# Antibody Fv design against a dinitrogenase iron-molybdenum cofactor biosynthesis domain-containing protein

Target, from Thermococcaceae: MHIVVATTRGGLDDFVSQHFGRAQTFTVVDVDESGNITDVRVVPNPAHSAPRAAGIQAAQFCIDNGANAVIAGTFGPNASQVLQTAGIKFISVPPMMTVEQAIKTFLHEEL

Starting Fv, with each chain numbered sequentially: VH: EVQLVESGGGLVQPGGSLRLSCAASGFTSDLGPAHWVRQAPGKGLEWVAATSKYGSATTYADSVKGRFTISADTSKNTAYLQMNSLRAEDTAVYYCARTSPRVGGFFPYWGQGTLVTVSS VL: DIQMTQSPSSLSASVGDRVTITCRASQSVEDELAWYQQKPGKAPKLLIYSASKLQSGVPSRFSGSRSGTDFTLTISSLQPEDFATYYCQQIHRGLTFGQGTKVEIK

Predicted structure:
């Protein structure tokens, strides 16, 4: 399972970014069938500095990276529509939740 | 079970400093970010600051930005709140609170509180 | 910031009464609301999370519900140990507590 999490600096100990489209980075987390984290990498969000339509561009970036699920604090309506149309699950989490905590919460609900 | 114990409160003059500690014990592997929440005498609860488990991310209430610093020492399972430039309105009981994945961003775990009094 | 307004600010009730406390958010917080109980000299205790989920070890006489931006904590049959102050907390945007509701036993 390939989970993309909106972050600032990135990593498992970073807080999930409040806004999906203009997040500074994405933390990409691979999870095996047993729920174990097998890989973590941080990539720049190409939409962070977009002049407009950052939410659509960020959603397309997640699609192009093969995301199965996306986690952020909030998703705009355009980003939500793109992700829903692509069949990608997207989850909002409250502020001050870490990437690791959000992953564990998501996996607890799905497993 | 998880236990949180705050320490470091006391009486201090305006402009002074204190460092609060919050030591976690018990089953700590699933503990989330550490938070400080304060309560002035006879008043309600006010969130103060949060740190991620290993200290990589921090955030503060506007009322304490630039004066307070939250940190974490995972080798001691302890979070700290360094309070500088203390003011009379900082007088409160300071609680340590922590989250868990089971209840998301809410606070199932609280310490007993430590009293900070800022007075001439 | 999202303001959380509790009502009433205090109430008196008898053992066995049904008690309701309301918390209104200034804007939508979805289900990202909790209720805490605080007894004098003690830390808050989580009762209800995610608007309506009962925390482990909390008696079933406590329940929470949501209607839009209005949230209700209900104690179905007040017990002597329920004398306390109750706070709601939203975590949807920022982290904000209501001002509290003091429940006094007649």
């Amino acid at each position: 399972m390939h989970i993309v999490v909106a972050t600032t600096r990135g990593g498992l100990d970073d807080f999930v970014s409040q806004h999906f489209g203009r997040a500074q980075t994405f933390t990409v987390v691979d999870v095996d069938e047993s729920g174990n984290i097998t890989d973590v990498r941080v990539v720049p969000n190409p939409a962070h500095s977009a002049p407009r339509a950052a939410g659509i561009q960020a959603a397309q970036f997640c699609i192009d990276n093969g995301a199965n699920a996306v986690i952020a604090g909030t998703f705009g309506p355009n980003a939500s529509q793109v992700l829903q149309t692509a069949g990608i699950k997207f989850i909002s989490v409250p502020p001050m939740m870490t990437v690791e905590q959000a992953i564990k919460t998501f996996l607890h609900e799905e497993l | 079970e998880v236990q949180l114990v705050e320490s470091g409160g006391g009486l201090v003059q305006p402009g002074g400093s204190l460092r609060l500690s919050c030591a976690a014990s018990g089953f700590t592997s699933d503990l989330g970010p550490a938070h400080w929440v304060r309560q002035a005498p006879g008043k309600g609860l006010e969130w103060v600051a949060a740190t991620s488990k290993y200290g990589s991310a921090t955030t503060y209430a506007d009322s304490v930005k630039g004066r307070f610093t939250i940190s974490a020492d995972t080798s001691k399972n302890t979070a700290y709140l360094q309070m500088n430039s203390l003011r009379a309105e900082d007088t409160a009981v300071y609680y340590c609170a922590r989250t868990s994945p089971r209840v998301g961003g809410f606070f199932p775990y609280w310490g007993q509180g430590t009293l900070v009094t800022v007075s001439s | 910031d999202i303001q959380m307004t509790q009502s009433p600010s205090s109430l008196s009730a008898s053992v066995g009464d049904r008690v309701t406390i309301t918390c209104r958010a200034s804007q939508s917080v979805e289900d990202e609301l909790a209720w805490y109980q605080q007894k004098p000299g003690k830390a808050p205790k989580l009762l209800i999370y995610s608007a309506s989920k009962l925390q482990s070890g909390v008696p079933s006489r406590f329940s929470g519900s949501r209607s839009g931006t209005d949230f209700t904590l209900t104690i179905s049959s007040l017990q002597p140990e329920d004398f306390a102050t109750y706070y709601c907390q939203q975590i949807h945007r920022g982290l904000t507590f209501g001002q509290g509701t003091k429940v006094e036993i007649k």

All structures and outcomes here were predicted by computation, and none was tested experimentally.

## 1. Heavy-chain S56T + light-chain E32R

Heavy-chain S56 (CDR-H2) hydrogen-bonded to target R9 and D13, and light-chain E32 (CDR-L1) lay against target P94. The mutant scored above the starting design and became the baseline. T56 lost target R9 but kept D13 and touched D14. R32 reached a target strand, bonding to the S92 backbone and contacting V93 and P94. The retained hydroxyl and the longer hydrogen-bond donor may both have contributed.

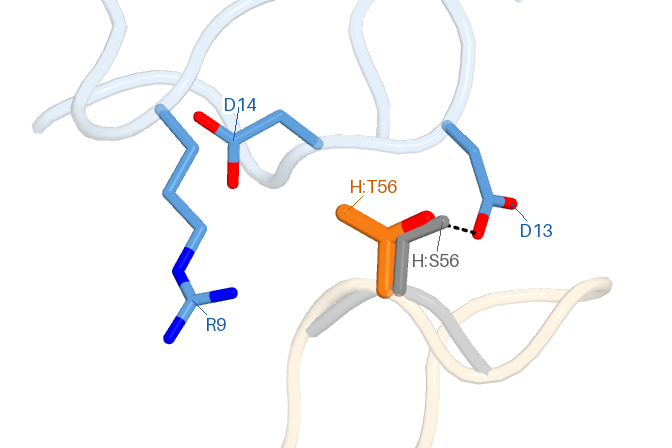
Heavy-chain S56T near target R9, D13 and D14, with the old side chain gray, the new one orange and target residues blue. The close-ups each come from a single predicted structure, whose polar contacts are dashed; the text counts only contacts that most of the models share.

## 2. Heavy-chain T58S + light-chain L95M

Heavy-chain T58 (CDR-H2) grazed target F15, while light-chain L95 (CDR-L3) rested on target M96. The prediction was essentially unchanged, so the baseline stayed. Both conservative substitutions reproduced the old contacts.

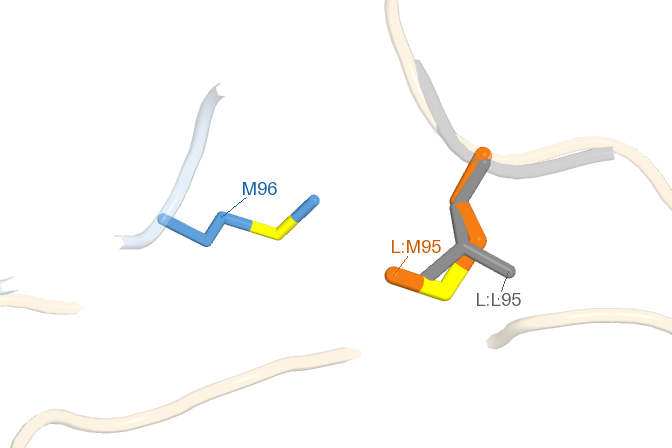
Light-chain L95M beside target M96.

## 3. Heavy-chain Y54R + P101W

Y54 (CDR-H2) contacted target D13, and P101 (CDR-H3) met the target helix at Q101, K104 and T105. This pair was computed to be favorable and was carried forward. R54 added salt bridges to target D13 and E100. W101 extended along the helix to H108, although backbone bonds to target T105 and Q101 disappeared. Charge pairing and the broad indole surface were both plausible contributors.

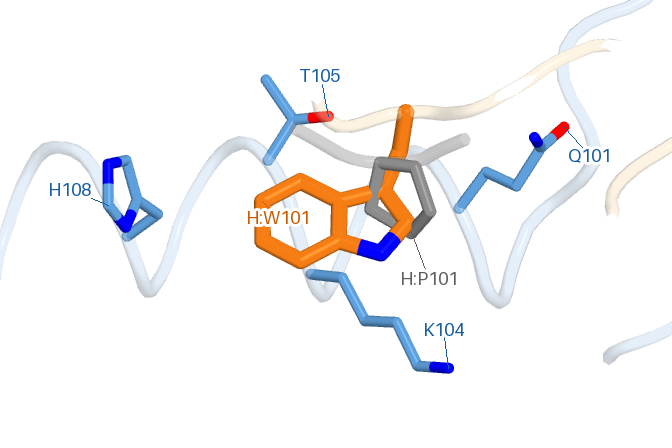
Heavy-chain P101W with target Q101, K104, T105 and H108.

## 4. Heavy-chain G32L + T58N

G32 (CDR-H1) and T58 only brushed target Q101 and F15, respectively. The mutant came out behind the baseline in the prediction. L32 found no stable partner, N58 remained peripheral, and heavy-chain G55 and T56 lost contacts with target D13. Replacing glycine may have disturbed the neighboring loops.

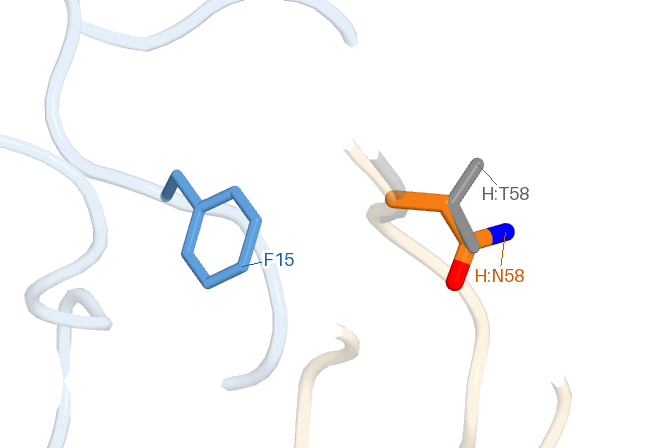
Heavy-chain T58N near target F15.

## 5. Heavy-chain S52F + light-chain R32M

Heavy-chain S52 (CDR-H2) hydrogen-bonded to the backbone and side chain of target D13 and sat against F15. Light-chain R32 engaged target S92 through P94. The mutant scored far below the baseline, and the complex could not be modelled reliably. Both substitutions removed side-chain hydrogen bonding, and phenylalanine was probably too large for the serine's space.

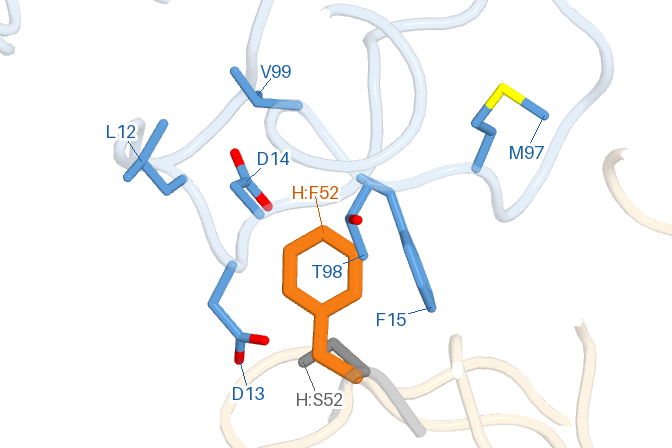
Heavy-chain S52F laid onto the earlier pose, among target L12, D13, D14, F15, M97, T98 and V99.

## 6. Heavy-chain G32L + R54V

G32 lay at the edge of target Q101, and R54 paired with target D13 and E100. These substitutions were expected to hurt. V54 kept the backbone bond to D13 but lost the salt bridges, while L32 again lacked a partner. Its presence in mutant 4 made G32L a suspect, though it was never tested alone.

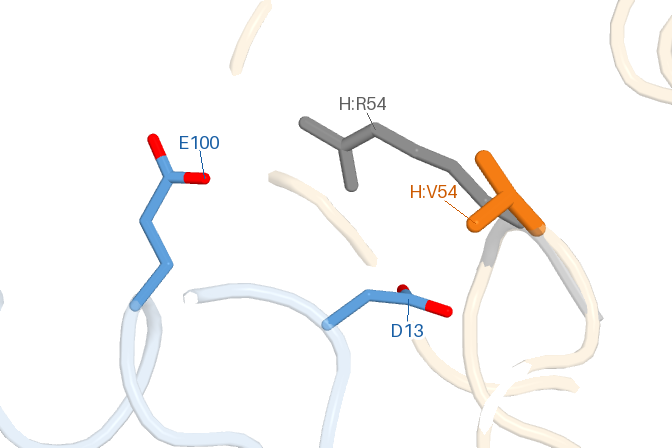
Heavy-chain R54V with target D13 and E100.

## 7. Heavy-chain T51D + W101H

T51 (CDR-H2) scarcely reached target F15, whereas W101 covered the target helix from Q101 to H108. The change was computed to be unfavorable. H101 made a backbone bond to target T105 but no longer covered Q101 or H108, and D51 added no contact. The smaller ring, or the new acid near an acidic target loop, could explain the decline.

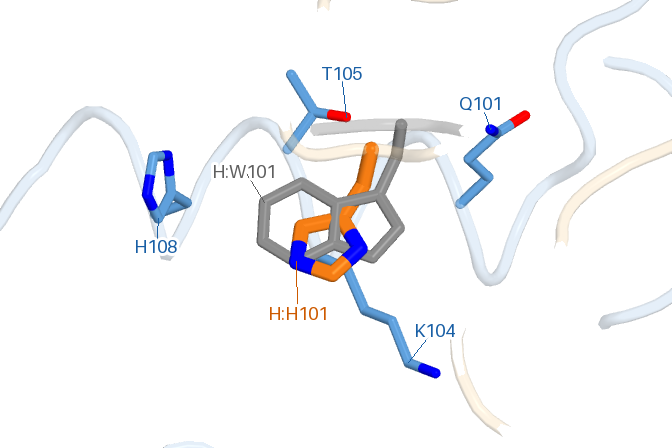
Heavy-chain W101H against target Q101, K104, T105 and H108.

## 8. Heavy-chain R54Q + light-chain H92D

Heavy-chain R54 formed salt bridges with target D13 and E100, and light-chain H92 (CDR-L3) skimmed target P95. The mutant scored about level with the baseline and was not retained. Q54 preserved the backbone bond to D13, and D92 stayed marginal. The salt bridges therefore seemed dispensable, pointing toward tryptophan as the source of mutant 3's gain.

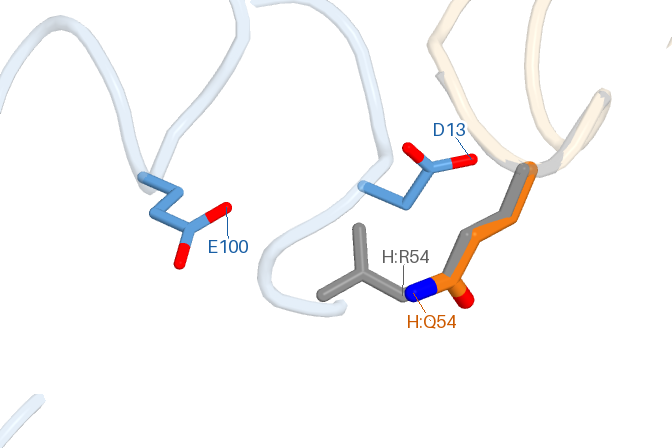
Heavy-chain R54Q near target D13 and E100.

## 9. Heavy-chain S29R + T58Y

S29 (CDR-H1) had slight contact with target K104, as did T58 with target F15. The pair was computed to be neutral, leaving the baseline in place. R29 made no lasting contact and even tyrosine hardly reached F15, suggesting that both side chains lay outside the main interface.

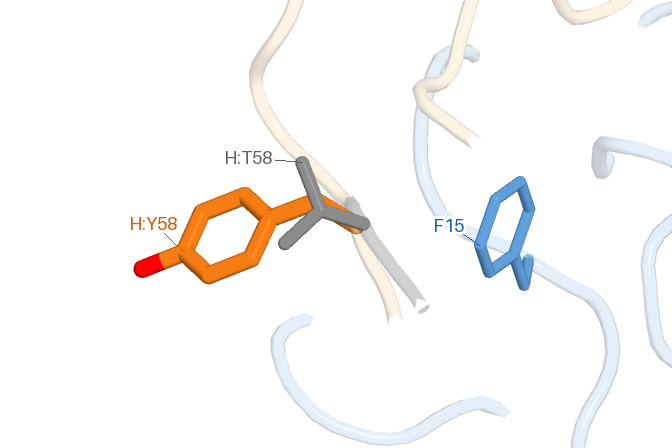
Heavy-chain T58Y beside target F15.

## 10. Heavy-chain K53D + light-chain R32T

The backbone of heavy-chain K53 (CDR-H2) bonded to target D13, while light-chain R32 spanned target S92 through P94. In the prediction, this mutant came out far behind. D53 placed a negative charge beside D13, T32 only grazed P94, and heavy-chain G55, T56 and W101 lost contacts. Repulsion and shortened reach probably both mattered.

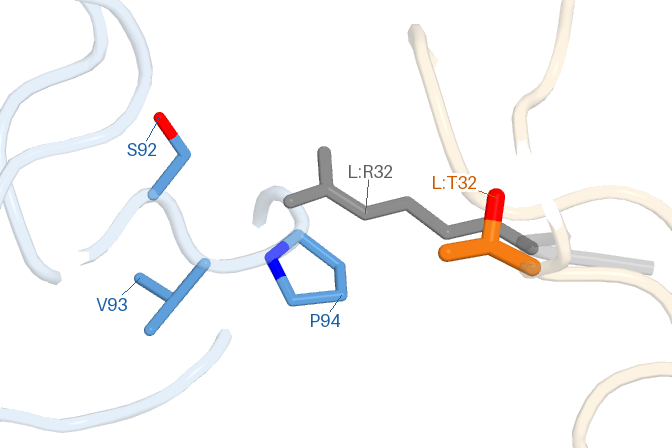
Light-chain R32T with target S92, V93 and P94.

## 11. Heavy-chain G104K + light-chain R93E

Heavy-chain G104 (CDR-H3) lightly touched target P94 and M97, and light-chain R93 (CDR-L3) brushed target P95. The substitutions were expected to help, and this mutant became the baseline. The new lysine lay against target T105 and formed a salt bridge with E109, while E93 merely approached target Q18.

Light-chain R32 switched its bonding from target S92 to the G73 and V93 backbones, and the light-chain H92 backbone bonded to target Q18. The lysine offered the most direct explanation, but the light-chain rearrangement could also have contributed.

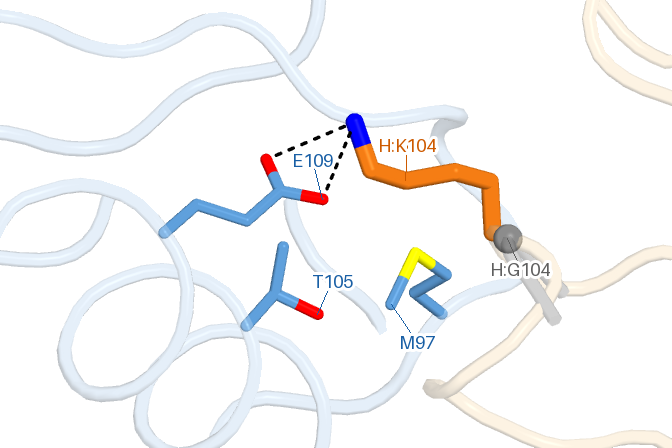
Heavy-chain G104K with target M97, T105 and E109.

## 12. Heavy-chain G55Y + G105P

G55 (CDR-H2) and G105 (CDR-H3) made faint contact with target D13 and M97, respectively. Replacing them was computed to be strongly unfavorable. Y55 made a backbone bond to D13, and P105 met target P94. However, heavy-chain D30, P33 and T99 lost their respective contacts with target K104, T98 and Q101. The loops may have needed glycine's conformational freedom.

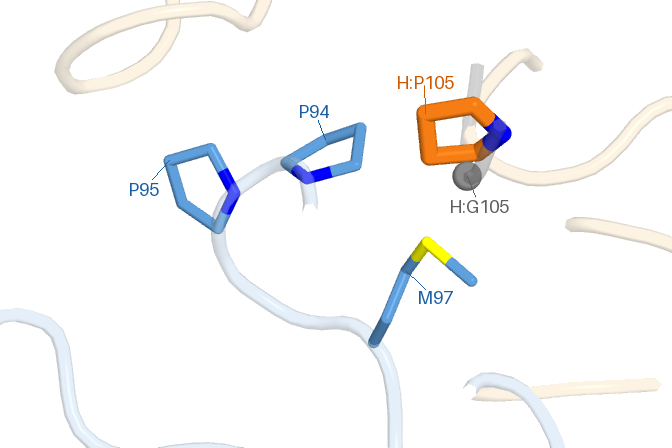
Heavy-chain G105P near target P94, P95 and M97.

## 13. Light-chain I91G + L95R

In CDR-L3, I91 rested on target P94 and L95 sat just within reach of target M96. The mutant scored far below the baseline and adopted a different pose. G91 had no persistent contact, and R95 grazed target L111. Removing one hydrophobic side chain and replacing another with a charge probably undermined the fit to this nonpolar loop.

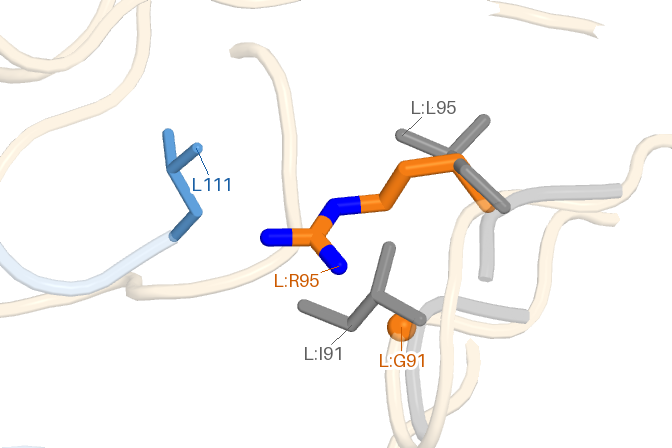
Light-chain I91G + L95R and target L111, with the old binder laid onto the new pose.

## 14. Heavy-chain T59I + light-chain I91Y

Heavy-chain T59 (CDR-H2) contacted target M96, and light-chain I91 contacted target P94. This combination was expected to hurt considerably. I59 added target F15 and Y91 stayed on P94, but heavy-chain D30, P33 and K53 lost their links to target K104, T98 and D13. The extra bulk may have shifted the Fv.

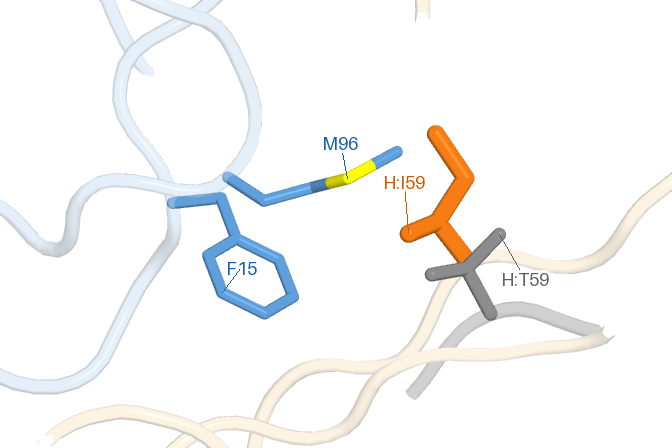
Heavy-chain T59I against target F15 and M96.

## 15. Light-chain I91Y + H92L

I91 lay on target P94, and the H92 backbone bonded to target Q18. The prediction put the mutant far behind the baseline. L92 kept that bond and reached target T74, but Y91 only skimmed P94 and P95. Heavy-chain D30 and P33 lost the same contacts as in mutant 14, suggesting that the shared tyrosine fitted poorly.

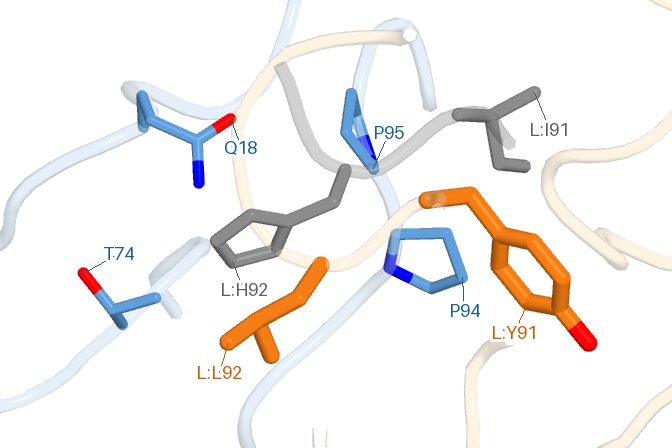
Light-chain I91Y + H92L with target Q18, T74, P94 and P95.

## 16. Heavy-chain T59V + light-chain H92F

Heavy-chain T59 touched target M96, and light-chain H92 held target Q18 through its backbone. The mutant scored below the baseline. Both contacts survived, with V59 also reaching target F15 and F92 reaching target T74. The contacts did not explain the decline.

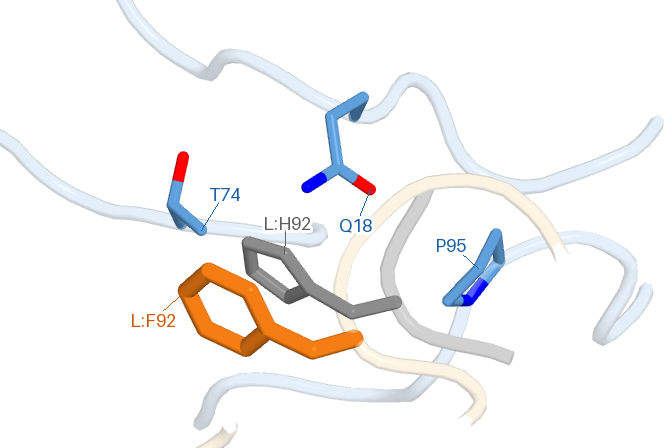
Light-chain H92F near target Q18, T74 and P95.

## Final design and target preferences

Mutant 11 was the best design, scoring far above the start with a confidently predicted interface. It carried heavy-chain Y54R + S56T + P101W + G104K and light-chain E32R + R93E.

Final sequence: VH: EVQLVESGGGLVQPGGSLRLSCAASGFTSDLGPAHWVRQAPGKGLEWVAATSKRGTATTYADSVKGRFTISADTSKNTAYLQMNSLRAEDTAVYYCARTSWRVKGFFPYWGQGTLVTVSS VL: DIQMTQSPSSLSASVGDRVTITCRASQSVEDRLAWYQQKPGKAPKLLIYSASKLQSGVPSRFSGSRSGTDFTLTISSLQPEDFATYYCQQIHEGLTFGQGTKVEIK

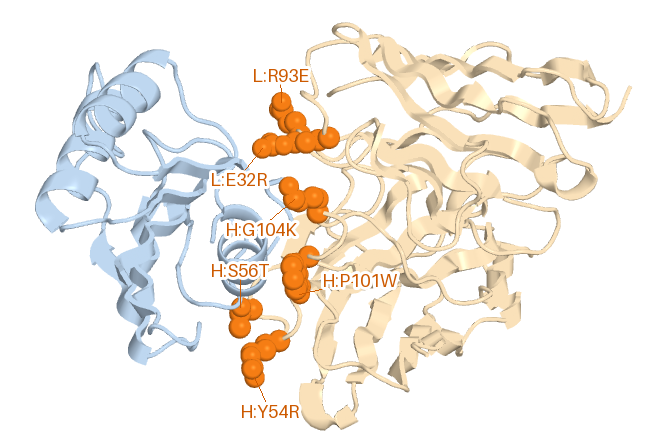
The final complex, with the target pale blue, the binder pale orange and side chains that differ from the start as orange spheres.

With every substitution tested in a pair, individual preferences remained inferences. Around target D13, the predictions favored small hydroxyl side chains at heavy-chain 52 and 56, supported by CDR-H2 backbone bonds. Heavy-chain 54 accepted arginine or glutamine, and 58 tolerated serine or tyrosine.

Along the target helix, they favored a large aromatic at heavy-chain 101 and lysine at heavy-chain 104 to meet target E109. Heavy-chain D30 and T99 supplied polar partners for target K104 and Q101.

Target F15 and the P94 to T98 loop were best served by the existing fit of heavy-chain P33, W47, A57 and T59 and light-chain I91. Arginine at light-chain 32 provided a long donor for nearby target backbone.

The predictions argued against bulk at heavy-chain 52, acids near target D13, and replacing heavy-chain G32, G55 or G105. They also disfavored glycine or tyrosine at light-chain 91, charge at light-chain 95, and hydrophobic substitutions at heavy-chain 59 or light-chain 92, even when these added contacts.